Scientist: The starting design is a 67-residue minibinder against a bacterial ArsR-family transcriptional regulator, a DNA-binding protein.

Target: MKDVCEVRCIHEENVNRALLGRTDDGVLEEAAGLLGVISDPTRLKIMDALRLGELCVCDLAAVLGMTISAVSHQLRLLRTARLVRGRRAGKVIFYTIHDEHVEKLMDMALDHCRQRCGE

Starting binder: GPKSEEEDDRILDEFERRAEEVETVAEFEALVAEYRPRLDPKNGHATMFLLFELDEFIERMAAAANQ

Modelled complex:
């Protein structure tokens, strides 16, 4: 057997297809920022809790065993990144996952990981 | 306690009325700085409300600047 890997530098039809379908760099930078914020374990735990229904800051502190101050800090970061959103109910702020796209992203990531862990 | 929470609600009502007159981020930050120490530090809902309103204002001002 030989090691003939005749490595061609490029395959022009494939390259042209990829170039034609490129996503705008600005969108890619925004997506990278979003995923970077999500990659934090504490922020993932907060988002996981919020997948199941809205929670206020005190609810989240109780669920996660964290101080209210620490949860508040994380929620403000998540909100700025548009991963969660708040709504007023009187003087209480309830948080949810920001939108359906973020919900689907979380669901798919968790489902993917469950296949490895749950087997 | 319950009386402290009722007082914080009154303080936040006052904050909201004054916030209606605010036109800049700097003014809103100053207003938050004025009101935050008046709240019971153990009342996480009240503090979070104040910070949430500030962040909402900042976002509204940023959106207006992009129009």
């Amino acid at each position: 057997m030989k090691d003939v890997c005749e490595v061609r530098c490029i395959h022009e039809e494939n390259v042209n297809r990829a170039l034609l379908g490129r996503t705008d760099d600005g969108v890619l930078e925004e997506a990278a920022g979003l995923l970077g914020v999500i990659s934090d374990p504490t922020r993932l735990k907060i988002m996981d809790a919020l997948r199941l229904g809205e929670l206020c800051v005190c609810d989240l502190a109780a669920v996660l065993g964290m101080t209210i101050s620490a949860v508040s800090h994380q929620l403000r970061l998540l909100r700025t990144a548009r991963l969660v959103r708040g709504r007023r109910a009187g003087k209480v702020i309830f948080y949810t996952i920001h939108d359906e796209h973020v919900e689907k992203l979380m669901d798919m990531a968790l489902d993917h990981c469950r296949q490895r862990c749950g087997e | 306690g319950p009386k402290s929470e009722e007082e914080d609600d009154r303080i936040l009502d006052e904050f909201e009325r004054r916030a209606e007159e605010v036109e800049t981020v700097a003014e809103f930050e100053a207003l938050v700085a004025e009101y935050r120490p008046r709240l019971d530090p153990k009342n996480g809902h009240a503090t979070m409300f104040l910070l949430f309103e500030l962040d909402e204002f900042i976002e509204r001002m940023a959106a207006a600047a992009n129009q």

How does it sit?

Colleague: Mostly on its third helix, where Met48 and Phe52 cover nonpolar target residues such as Val57, Leu75 and Ile93. Acidic side chains on its first and third helices pair with the target's Arg76, Arg79, Arg88 and Lys91. Every structure and outcome here is computed, with nothing measured.

Scientist: Assume D13E, L51E and D55Y are introduced. The binder's Asp13 pairs with target Lys91, while Leu51 and Asp55 meet target Arg76. Is binding predicted to drop?

Colleague: Yes, sharply, and no reliable pose emerges. Disturbing both partners of Arg76 may be responsible, but the edits can't be separated.

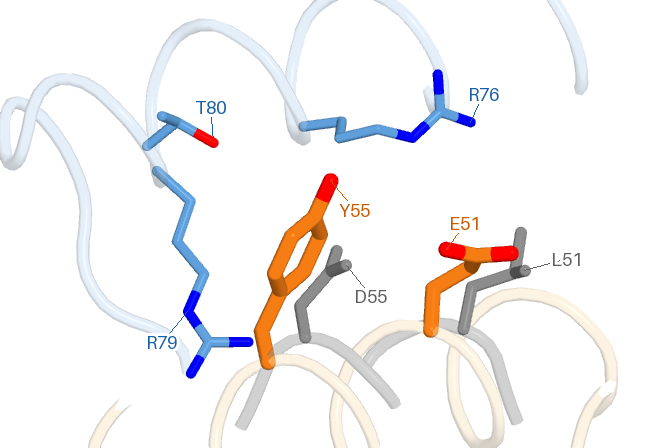
D55Y and L51E near Arg76, Arg79 and Thr80, with old side chains gray, new ones orange and target residues blue. Dashes in these pictures mark polar contacts in a single prediction; the text follows the consensus of the predictions, so the two can differ.

Scientist: Say what L51D alone does, replacing the leucine against target Arg76.

Colleague: It loosens the predicted interaction. Asp51 keeps that contact and adds a salt bridge, and binder Asp55 gains one to target Arg79. Apparently these don't repay the loss of leucine's nonpolar bulk.

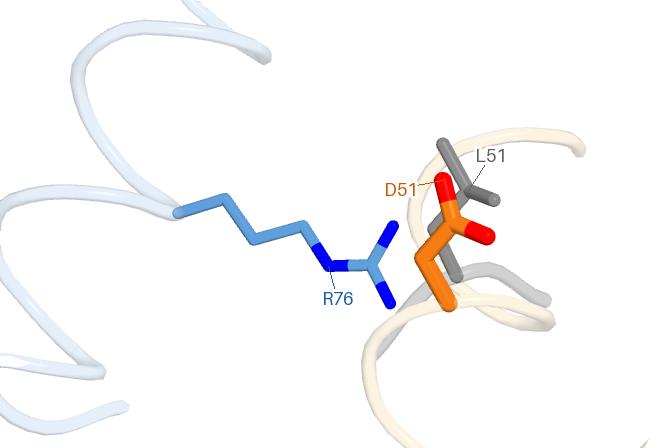
L51D beside target Arg76.

Scientist: Do D13N, F49W and E53Y together favour binding? The old residues meet target Lys91, Arg88 or both.

Colleague: They strongly disfavour it in the prediction, leaving the placement uncertain. Two acids vanish and a ring grows, and any of these could matter.

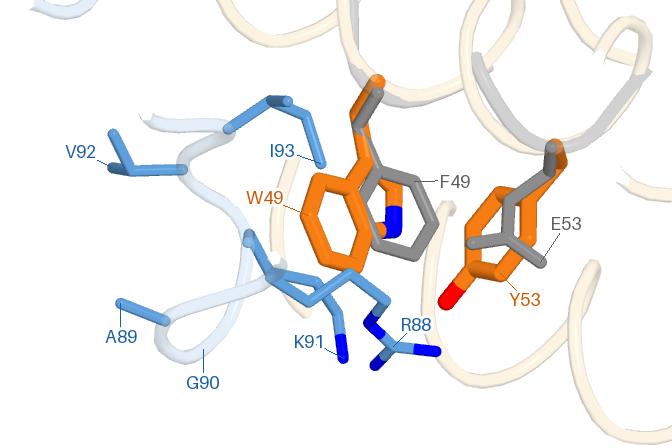
F49W and E53Y near target Arg88 and Lys91, laid onto the earlier pose.

Scientist: Binder Glu16 bridges target Arg88 and Lys91. After E16D, how well does it bind?

Colleague: About as well as before, the model says, so the edit isn't kept. Both salt bridges survive, suggesting that charge matters more than reach here.

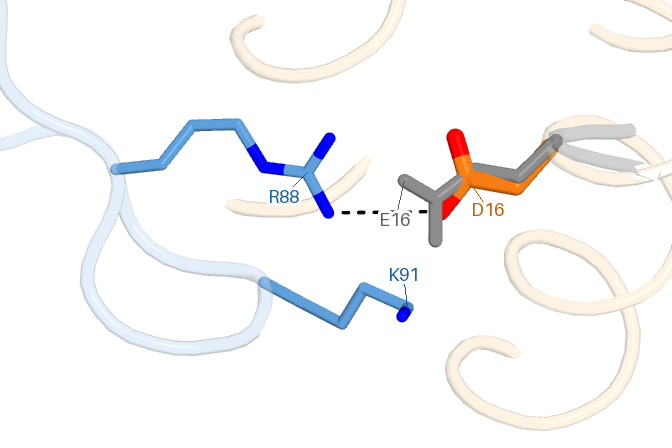
E16D with target Arg88 and Lys91.

Scientist: What does D55Q do to binding? That aspartate pairs with target Arg76.

Colleague: It weakens predicted binding. Gln55 finds no stable partner and the binder sits differently, so the charge pair probably helps fix its position.

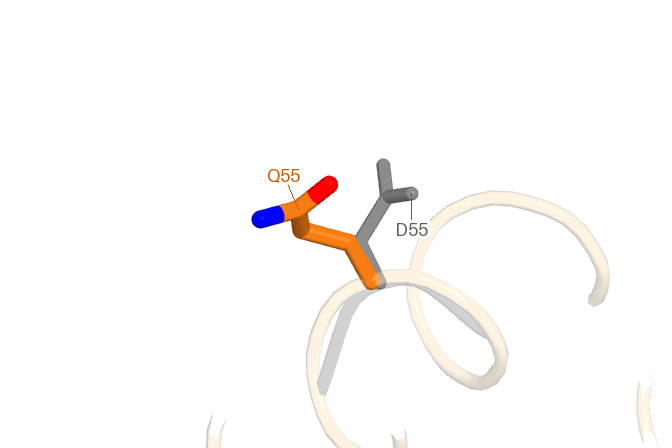
D55Q, with the old binder laid onto the new pose.

Scientist: Assume D9N is introduced, where the first helix just grazes target Lys91. Is binding predicted to drop?

Colleague: No, it's predicted to rise, and this mutant becomes the running best. Asn9 grazes the same lysine, so the contacts don't explain the gain.

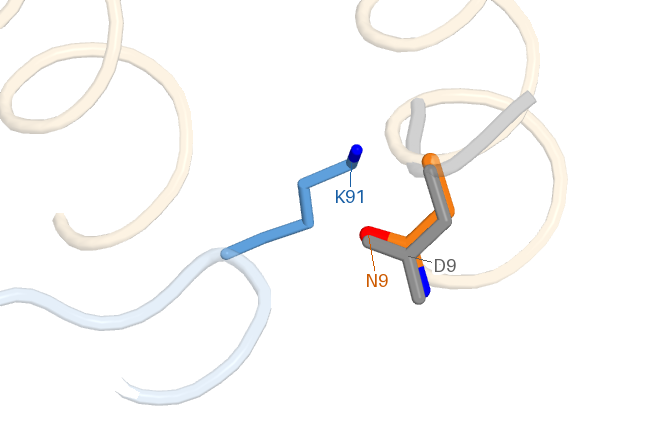
D9N near target Lys91.

Scientist: With Asn9 in place, say what E59Y does. Glu59 forms a salt bridge with target Arg79.

Colleague: The interaction is expected to loosen. Tyr59 only brushes target Arg82, likely a poor trade for a charge pair.

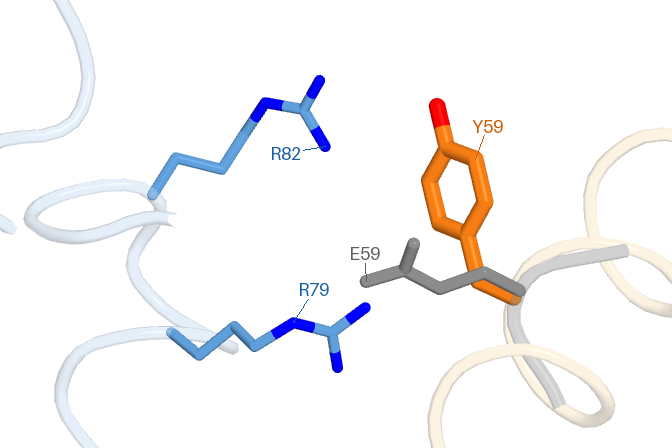
E59Y with target Arg79 and Arg82.

Scientist: Binder Phe52 lies against target Arg79, Gly86 and Ile93. Does F52D favour binding or disfavour it?

Colleague: It heavily disfavours predicted binding, with no dependable pose. A flat ring suits the surface over glycine and isoleucine, where a small acid would presumably leave a gap and bury a charge.

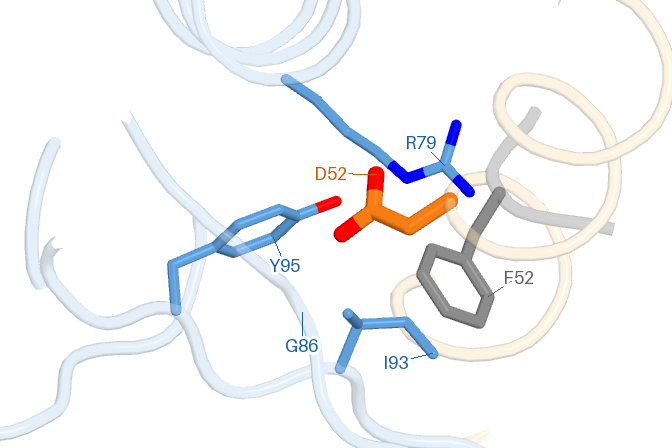
F52D near target Arg79, Gly86 and Ile93, laid onto the earlier pose.

Scientist: Phe49 rests on target Arg88 and Lys91. After F49M, how well does the binder bind?

Colleague: Far less well, by prediction, and its position becomes unclear. Methionine is nonpolar too, so the rigid ring may be what fits those long side chains.

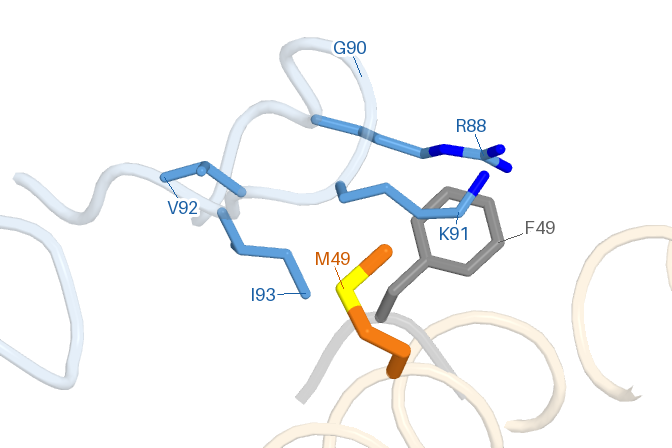
F49M near target Arg88, Lys91 and Ile93.

Scientist: What do F49L, L51M and D55N do? They alter that same ring and both binder residues touching target Arg76.

Colleague: They greatly weaken computed binding, and no convincing complex forms. Losing the ring could suffice, judging by F49M, but no edit is isolated here.

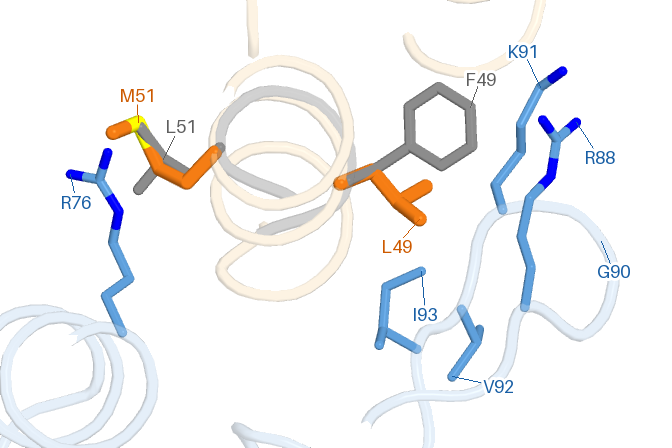
F49L and L51M near target Arg76, Arg88 and Lys91, laid onto the earlier pose.

Scientist: Assume L12A, E16H and G44N are introduced. Leu12 leans on target Lys91, Glu16 bridges it and Arg88, and Gly44 skims target Val57, Cys58 and Ile68. Is binding predicted to drop?

Colleague: Yes, steeply, with no trustworthy pose. Lost packing, lost charge or crowding at the glycine could each contribute.

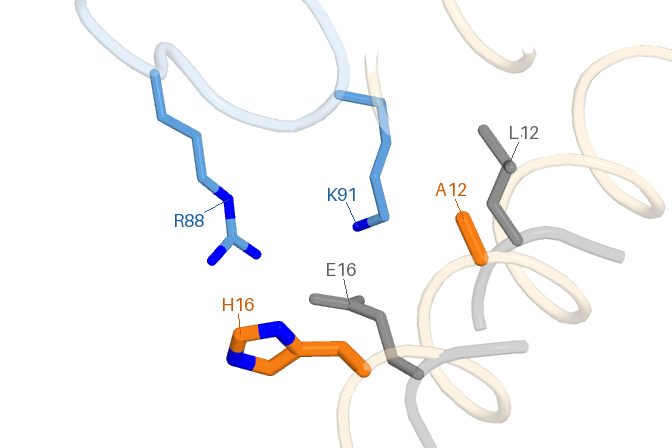
E16H and L12A near target Arg88 and Lys91.

Scientist: Say what F52H, D55N and E59R do. They replace the ring over target Ile93 and acids paired with target Arg76 and Arg79.

Colleague: They loosen the predicted interaction severely, leaving the pose unresolved. The ring turns more polar and an arginine may face an arginine, though the blame can't be divided.

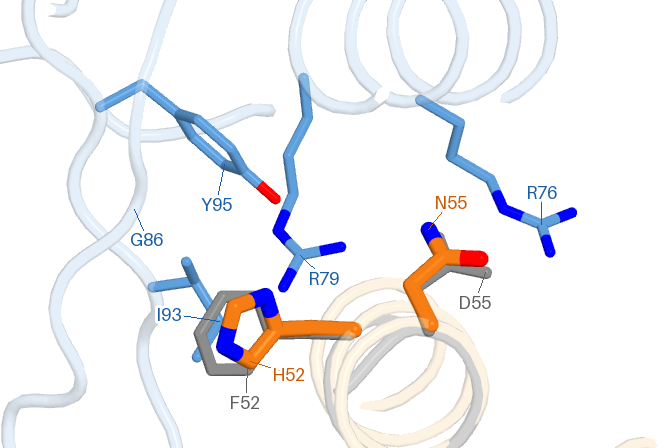
F52H and D55N near target Arg76, Arg79 and Ile93, laid onto the earlier pose.

Scientist: Does L51Q favour binding or disfavour it? Again, that leucine lies along target Arg76.

Colleague: The model strongly disfavours it and can't place the binder with confidence. Like aspartate, glutamine probably sacrifices nonpolar packing, and it has no charge to compensate.

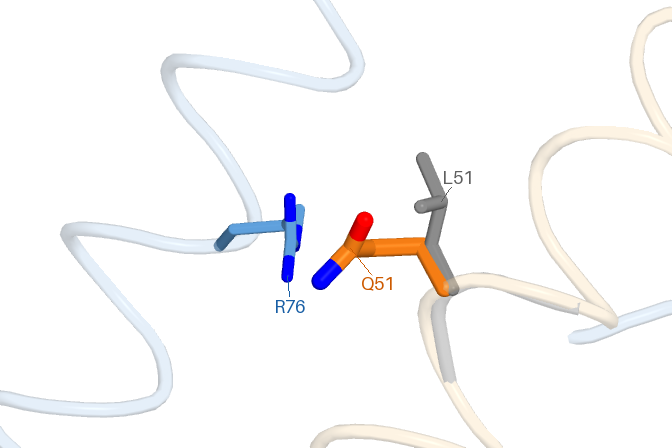
L51Q beside target Arg76, laid onto the earlier pose.

Scientist: Binder His45 nestles against target Cys56, Cys58 and Val92. After H45N, how well does it bind?

Colleague: Better than before, it's predicted, making this the running best. Asn45 keeps all three contacts, and binder Met48 now reaches target Ile93. Perhaps the smaller side chain lets the helix settle closer.

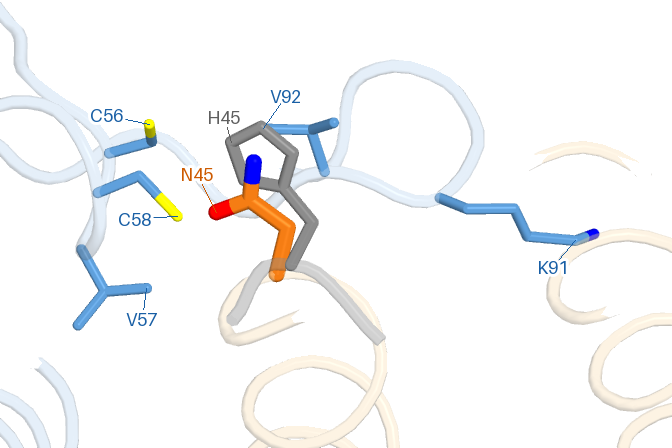
H45N among target Cys56, Cys58 and Val92.

Scientist: What does E7R do to binding? Glu7, on the first helix, has no lasting target contact.

Colleague: Nothing notable; predicted binding holds steady, and the edit is left out. Arg7 finds no partner either, which likely explains the indifference.

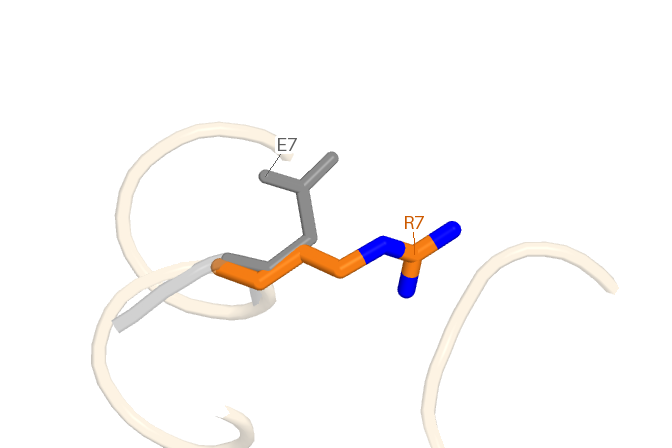
E7R on the binder, with no target residue close enough to draw.

Scientist: Assume N45S is introduced, shrinking the side chain against target Cys56, Cys58 and Val92. Is binding predicted to drop?

Colleague: Yes, a great deal, and no clear pose remains. Serine may be too short to fill the spot, with asparagine fitting between it and histidine in size.

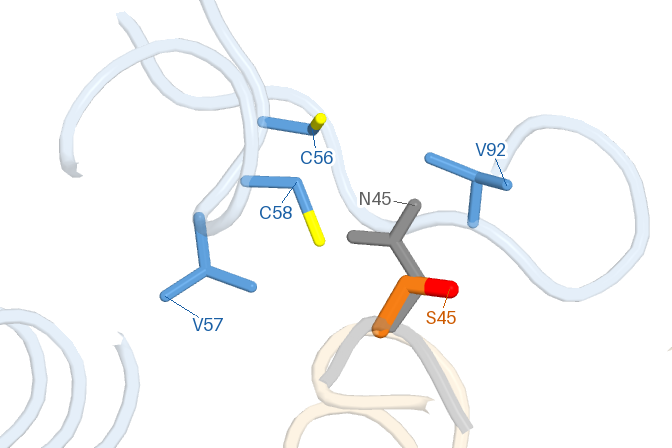
N45S near target Cys56, Cys58 and Val92, laid onto the earlier pose.

Scientist: Say what E7R, E53M and E59D do together. Glu7 is free of the target, Glu53 pairs with its Arg88, and Glu59 with its Arg79.

Colleague: They tighten the predicted interaction, and all three enter the running best. Arg7 stays free, Asp59 keeps its salt bridge, Met53 only grazes Arg88, and binder Phe52 loses contact with that arginine. E7R alone changed little, hinting at the other two, but the contacts don't explain the improvement.

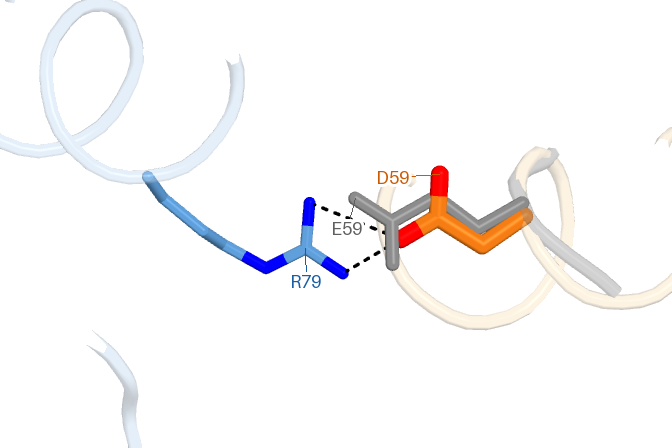
E59D with target Arg79.

Scientist: Does E16W favour binding or disfavour it? That glutamate still bridges target Arg88 and Lys91.

Colleague: It disfavours predicted binding. Trp16 lies against both but forms no salt bridges. Since aspartate was tolerated, the missing charge is the likely cost.

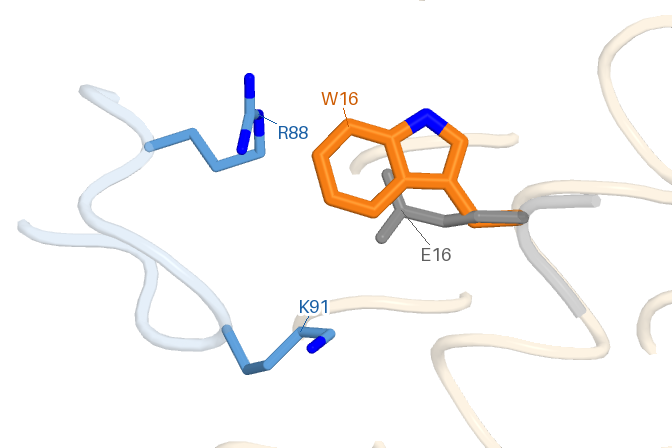
E16W with target Arg88 and Lys91.

Scientist: Which design comes out best overall?

Colleague: The one carrying E7R, D9N, H45N, E53M and E59D. It is predicted to bind far better than the start, with a confidently modelled interface.

Final binder: GPKSEERDNRILDEFERRAEEVETVAEFEALVAEYRPRLDPKNGNATMFLLFMLDEFIDRMAAAANQ

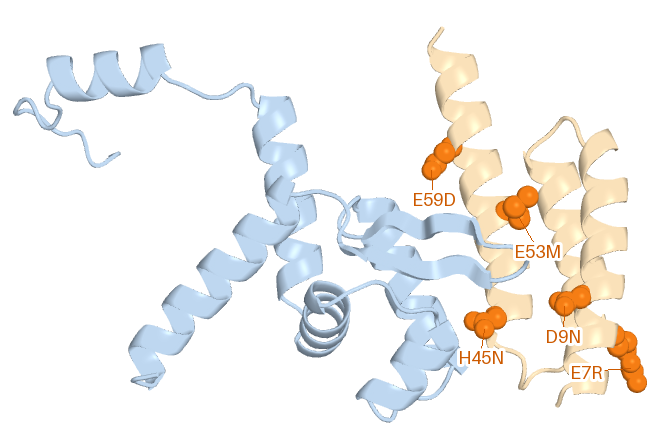
The final complex, with the target pale blue, the binder pale orange and side chains that differ from the start as orange spheres.

Scientist: So what does this target want from a binder?

Colleague: The predictions favour a nonpolar centre on the third helix: Phe49 against target Arg88 and Lys91, Leu51 along target Arg76, and Phe52 over target Gly86 and Ile93. Met48 also packs broadly, though it is never varied. At binder position 45, beside the target's cysteines, asparagine does best of the residues tried.

Around that centre they favour acids: glutamate or aspartate at binder position 16 for Arg88 and Lys91, Asp55 for Arg76, and an acid at 59 for Arg79. The binder's Asp13 and Glu56 also keep salt bridges. Yet not every acid is needed, since the best design drops those at 9 and 53.

They argue against losing the rings at 49 and 52, making 51 polar, shrinking 45 to serine, or trading the acids at 16, 55 and 59 for neutral side chains. Even facing an arginine, a new salt bridge may not be worth the packing it replaces.